# Mutating a nanobody against a bacterial DUF4411 family protein

The target is a bacterial DUF4411 family protein.

Target sequence: MAQYQNVVGWAQSRSGHYTSAAITEFLSTTEADAFLVAYAMKYREVKIVTKESSNPNMKNRIKLPEPCDAFGIQYCNLITMFREINERF

Starting nanobody, numbered sequentially along the chain: QVQLQESGGGSVQAGGSLKLSCAASGRTFSTLNIGWFRQAPGQDREFVATITSRGTTYYADSVKGRFTISRDNAKNTGYLQMNSLKPEDTAVYYCAANYGPGYRNENYYVYWGQGTQVTVSS

Every structure and binding outcome here is a computational prediction, and none comes from an assay.

## T31Q and N107H

Computed binding goes down with T31Q and N107H. In the starting nanobody, T31 in CDR1 rests against target S13, and N107 in CDR3 makes a backbone hydrogen bond to target Q3. Both replacements are bulkier and may fit poorly, but the variant has no reliable pose to check that against.

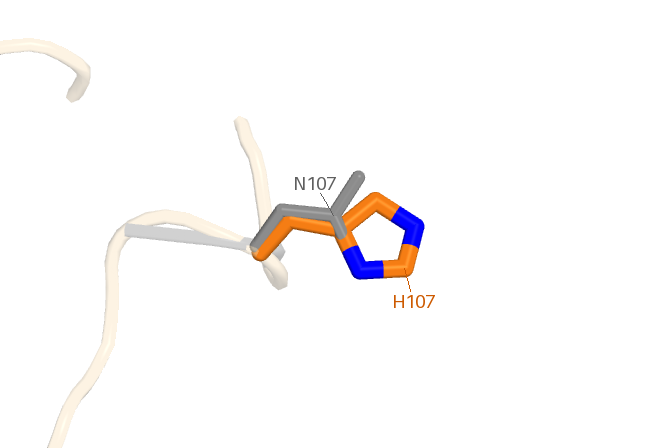
N107H, overlaid on the earlier pose with no target residue close enough to draw; close-ups show old side chains in gray, new ones in orange and target residues in blue. These views use one predicted model apiece and draw its polar contacts as dashes; the text counts only contacts that most of the models share.

## G100S and Y111I

The calculation disfavors G100S with Y111I relative to the start. G100 has a backbone hydrogen bond to target N6, while Y111 hydrogen bonds to the target's A70 backbone and lies against its F71. Isoleucine has neither tyrosine's ring nor its hydroxyl, and serine may restrict the loop. The new pose is uncertain, so either could be responsible.

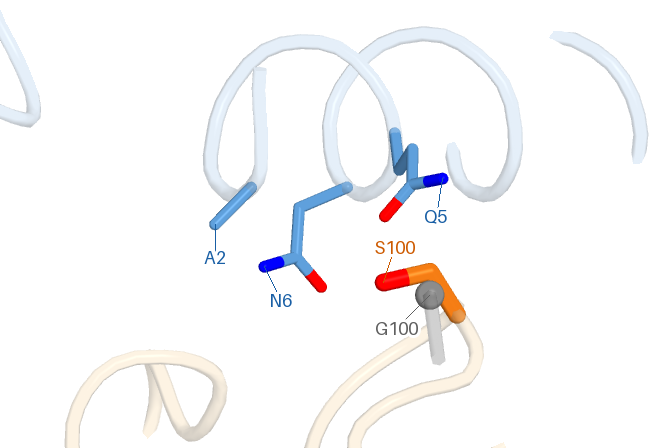
G100S with target A2, Q5 and N6.

## N98G, G100I and V110A

Predicted binding is weaker for N98G, G100I and V110A. Originally, N98 only grazes target N6, G100 bonds to it, and V110 sits against target N6, M41 and F71. Removing one glycine and adding another could reshape CDR3, though the variant cannot be placed well enough to tell.

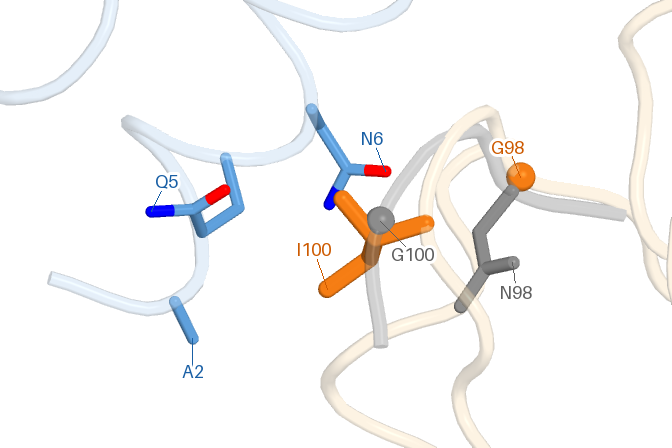
G100I and N98G, overlaid on the earlier pose, with target A2, Q5 and N6.

## Y99F and V110I

Y99F plus V110I gives a predicted loss. Y99 lies across target N6, G9, W10, S13 and F71, with a backbone hydrogen bond to N6, and V110 shares the N6 and F71 surface. Dropping a hydroxyl and adding one carbon look conservative, yet no dependable pose remains. This patch may be sensitive to small changes.

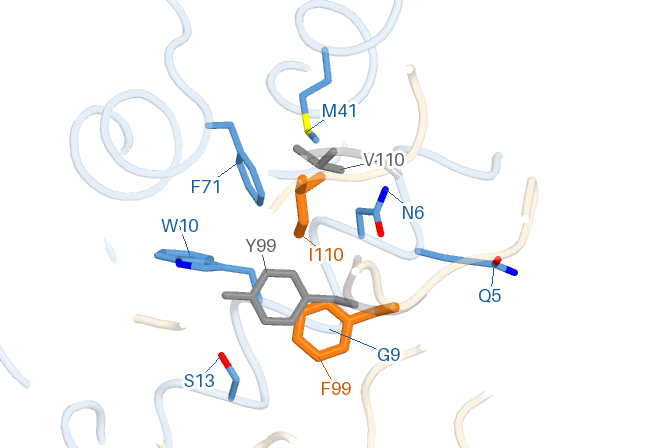
Y99F and V110I with target N6, G9, W10, S13, M41 and F71.

## T28H and T31P

With T28H and T31P, computed binding goes up, and this variant becomes the current lead. T28 has no stable contact, whereas H28 leans on target R14 and hydrogen bonds to it, a role that suits a neutral imidazole. P31 keeps threonine's contact with target S13 and may stiffen CDR1. Either mutation could supply the gain.

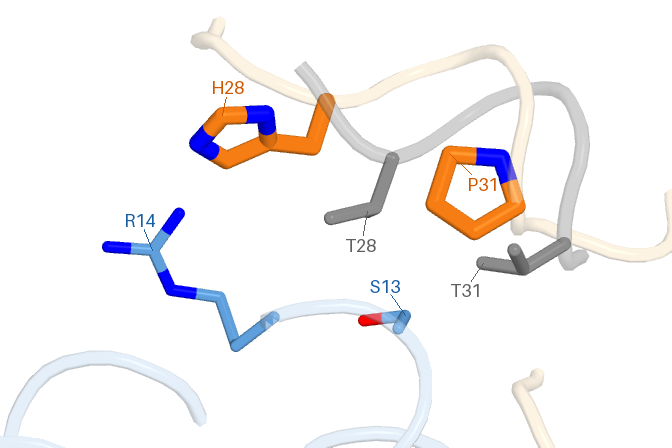
T31P and T28H with target S13 and R14.

## N98I, Y108M and V110A

The variant with N98I, Y108M and V110A is expected to be a much weaker binder than the current lead. N98 is marginal in the lead, but Y108 touches target A2 and makes a backbone hydrogen bond to target N6. Shrinking both Y108 and V110 might remove too much packing in this setting, although there is no trustworthy pose to confirm it.

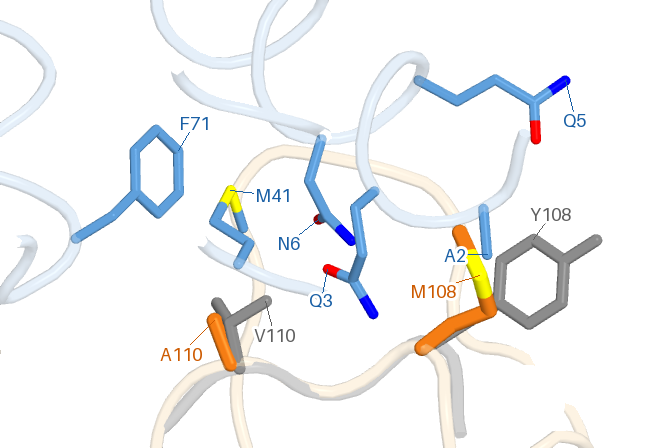
V110A and Y108M, overlaid on the earlier pose, with target A2, N6, M41 and F71.

## N107D and V110A

N107D with V110A is strongly disfavored by the calculation. Aspartate puts a negative charge where N107 has its backbone bond to target Q3, and alanine offers less surface to target M41 and F71. The binding geometry is unresolved, and the two effects cannot be separated.

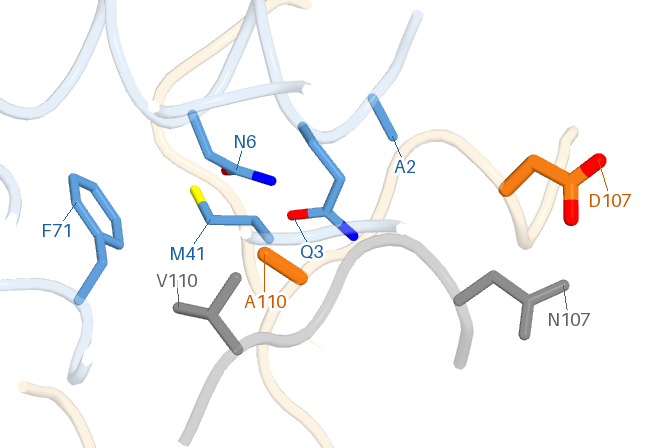
V110A and N107D with target Q3, N6, M41 and F71.

## G100K and Y111K

Computed binding drops sharply with G100K and Y111K. The lead uses these positions for hydrogen bonds to target N6 and A70, and the variant finds no convincing pose. Long, charged lysines are plausibly costly to bury against these uncharged residues.

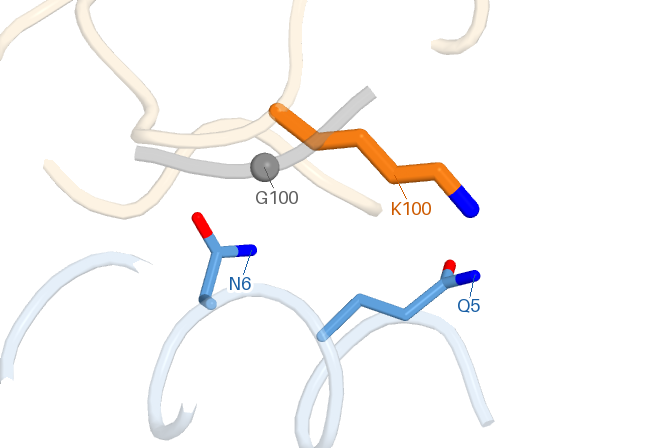
G100K, overlaid on the earlier pose, with target Q5 and N6.

## H28R and P101H

H28R and P101H together weaken predicted binding. R28 loses histidine's hydrogen bond and packing with target R14, perhaps because the two arginines repel. H101 trades proline's packing against target Q5 for a backbone hydrogen bond to it. Neither mutation is kept.

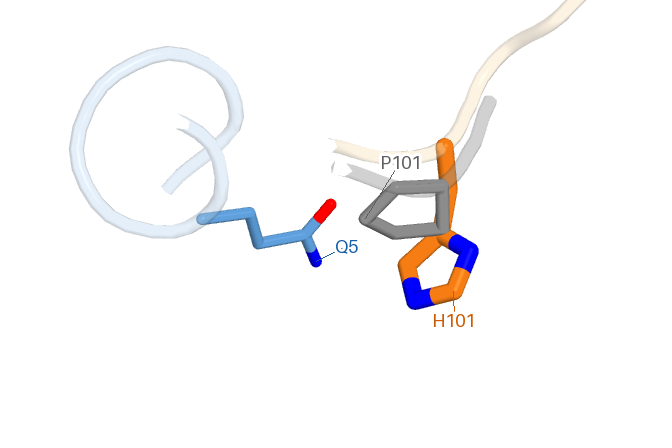
P101H with target Q5.

## P101Y and V110A

P101Y with V110A is favored by the calculation, and both join the current lead. Y101 makes a backbone hydrogen bond to target Q5, possibly helped by the backbone NH that proline lacks. A110 gives up target M41 but still touches N6 and F71.

Neighboring contacts shift too. Binder Y108 gains packing with target Q5, and Y109 gains a backbone bond to target Q3, while Y99 loses target S13 and G100 loses its bond to target N6. V110A also appears in earlier losing variants, so its effect may depend on the rest of the loop, or its partners may have caused those losses.

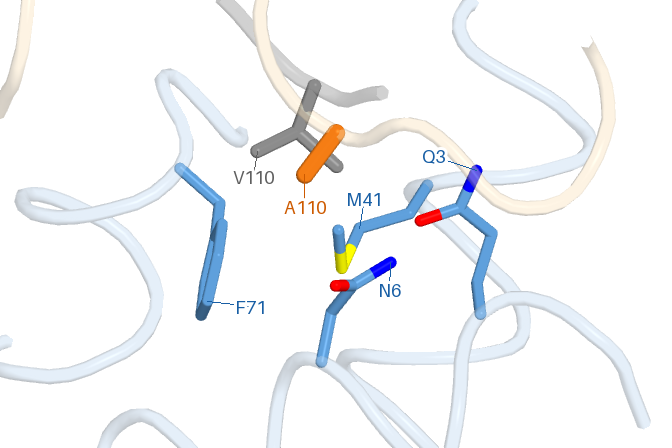
V110A with target Q3, N6, M41 and F71.

## Y108I and A110N

A large predicted loss follows Y108I and A110N. In the lead, Y108 covers target A2 and Q5 and bonds to N6. A beta-branched isoleucine could disturb that backbone bond, while asparagine brings a polar amide toward target F71. Without a reliable pose, both ideas remain inferences.

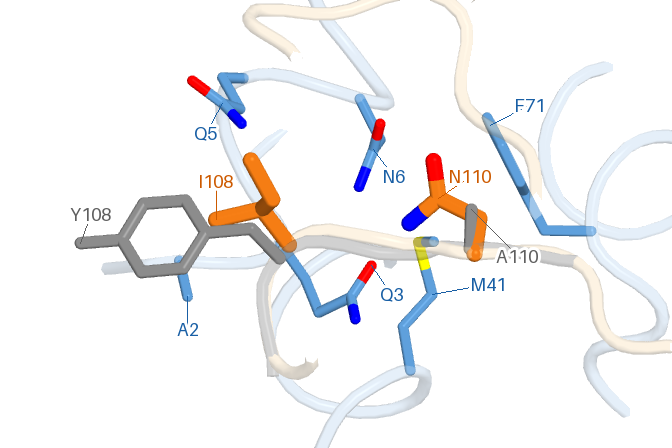
Y108I and A110N, overlaid on the earlier pose, with target A2, Q5, N6 and F71.

## P31I, Y99L and A110L

Predicted binding is far weaker with P31I, Y99L and A110L. These replace the proline on target S13, the ring spanning target N6, G9, W10 and F71, and the small residue against N6 and F71. Leucine may cover too little at 99 and crowd 110, but the variant's placement is too uncertain to say.

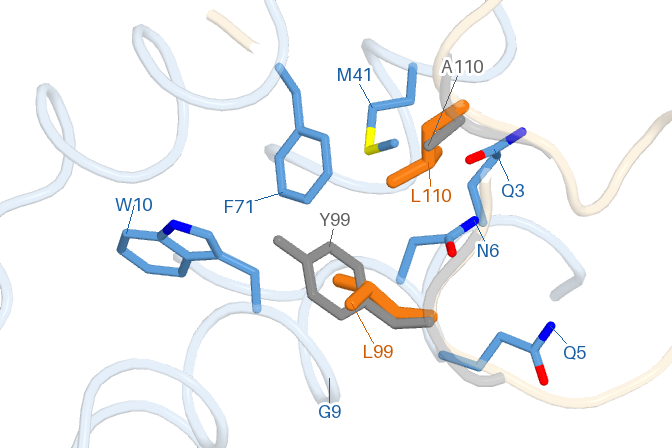
Y99L and A110L, overlaid on the earlier pose, with target N6, G9, W10 and F71.

## H28R and Y111F

Computed binding is essentially unchanged by H28R and Y111F, so the current lead stays. R28 loses the hydrogen bond to target R14. F111 loses the one to the target's A70 backbone but keeps its ring against F71. Both bonds therefore look dispensable here, and the ring may matter more than the hydroxyl.

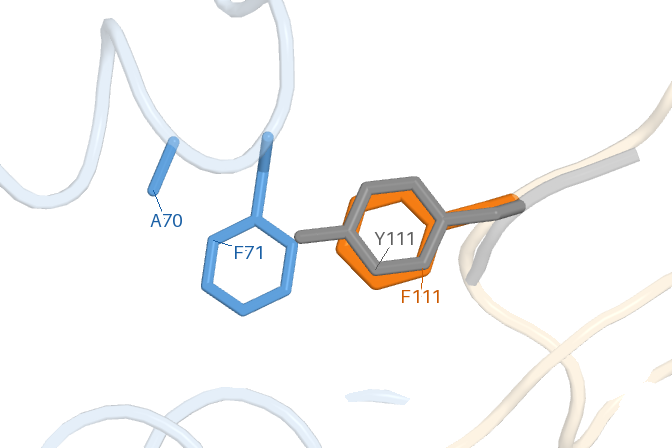
Y111F with target A70 and F71.

## Y99W and Y108L

Y99W and Y108L are expected to make a much weaker binder. Both original tyrosines pack against the target and make backbone hydrogen bonds to its N6. Tryptophan may be too large for the surface around target G9, and leucine may fit A2 and Q5 poorly, though no credible pose emerges.

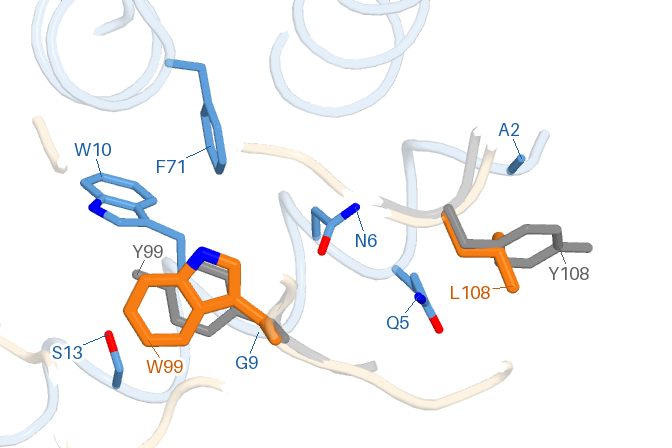
Y99W and Y108L with target A2, Q5, N6, G9, W10 and F71.

## Y101V, Y109W and Y111L

The calculation disfavors the combination of Y101V, Y109W and Y111L. W109 preserves the backbone bond to target Q3, but V101 only brushes target Q5, and L111 hardly reaches target A70 and F71. Binder H28 also loses its bond to target R14.

Elsewhere, binder R27 gains a hydrogen bond to the target's A70 backbone, and Y99 and G100 recover their contacts with target S13 and N6, respectively. These apparently fail to make up for the losses.

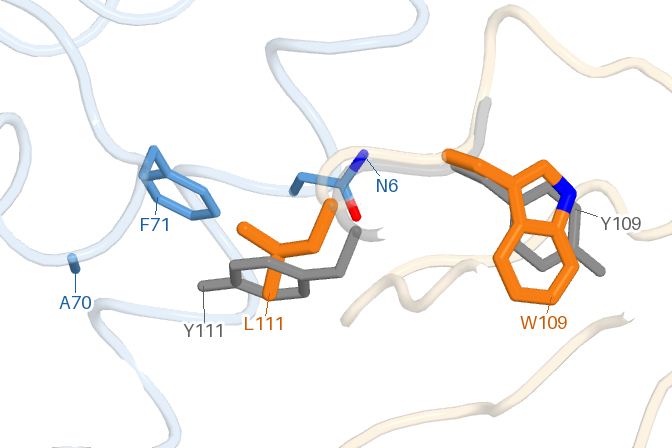
Y111L and Y109W with target N6, A70 and F71.

## R27F, N98I and Y108M

R27F, N98I and Y108M bring a predicted gain and are carried forward. Position 27 has no stable contact before or after, and I98, like N98, only skims target Q5 and N6. M108 keeps the packing with target A2 and the backbone bond to N6 but loses Q5, while H28 loses its bond to target R14.

The contacts do not explain the gain. Notably, N98I, Y108M and V110A give a large predicted loss earlier, yet are accommodated alongside Y101 and F27, which suggests that context matters.

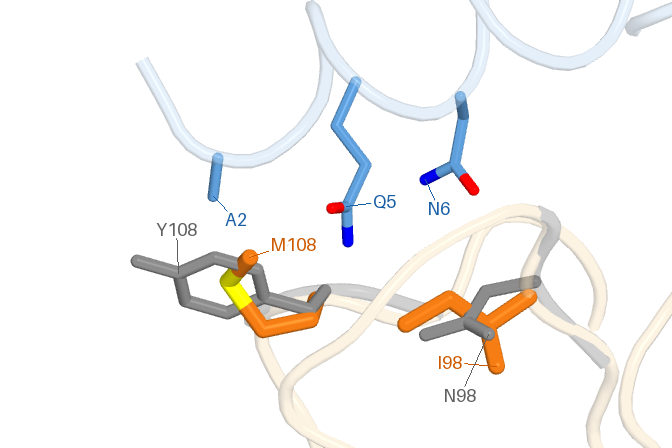
Y108M and N98I with target A2, Q5 and N6.

## What this target wants from a binder

The best design overall carries R27F, T28H, T31P, N98I, P101Y, Y108M and V110A. Its predicted binding is far stronger than the starting nanobody's, with moderate confidence in the modelled interface.

Final sequence: QVQLQESGGGSVQAGGSLKLSCAASGFHFSPLNIGWFRQAPGQDREFVATITSRGTTYYADSVKGRFTISRDNAKNTGYLQMNSLKPEDTAVYYCAAIYGYGYRNENMYAYWGQGTQVTVSS

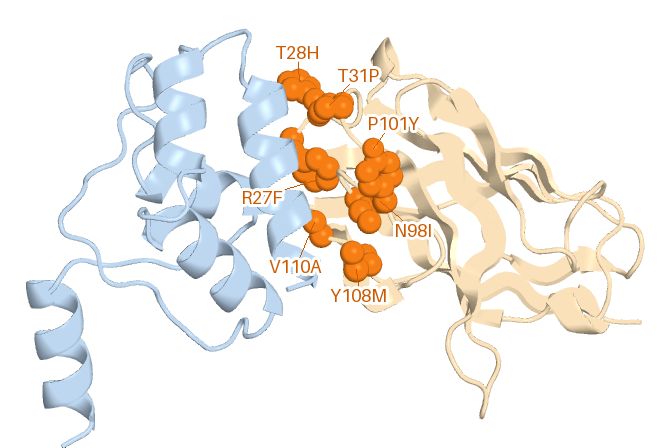
The final complex, with the target pale blue, the binder pale orange and side chains that differ from the start as orange spheres.

The predictions favor an interface carried by CDR3, with backbone hydrogen bonds from binder 99 and 108 to target N6, from 101 to Q5, and from 107 and 109 to Q3. In CDR1, P31 adds packing against target S13.

For side chains, they favor tyrosine at 99 across target G9, W10 and F71, a small nonpolar residue at 110, and tyrosine or phenylalanine at 111 against F71. Tyrosine suits 101, and 108 accepts tyrosine or, in the final background, methionine.

Variants that replace Y99, G100 or N107, put anything larger or more polar than valine at 110, or remove the ring at 111 are all disfavored. Each of those mutations comes with others, so treat them as cautions, and judge any substitution together with the loop around it.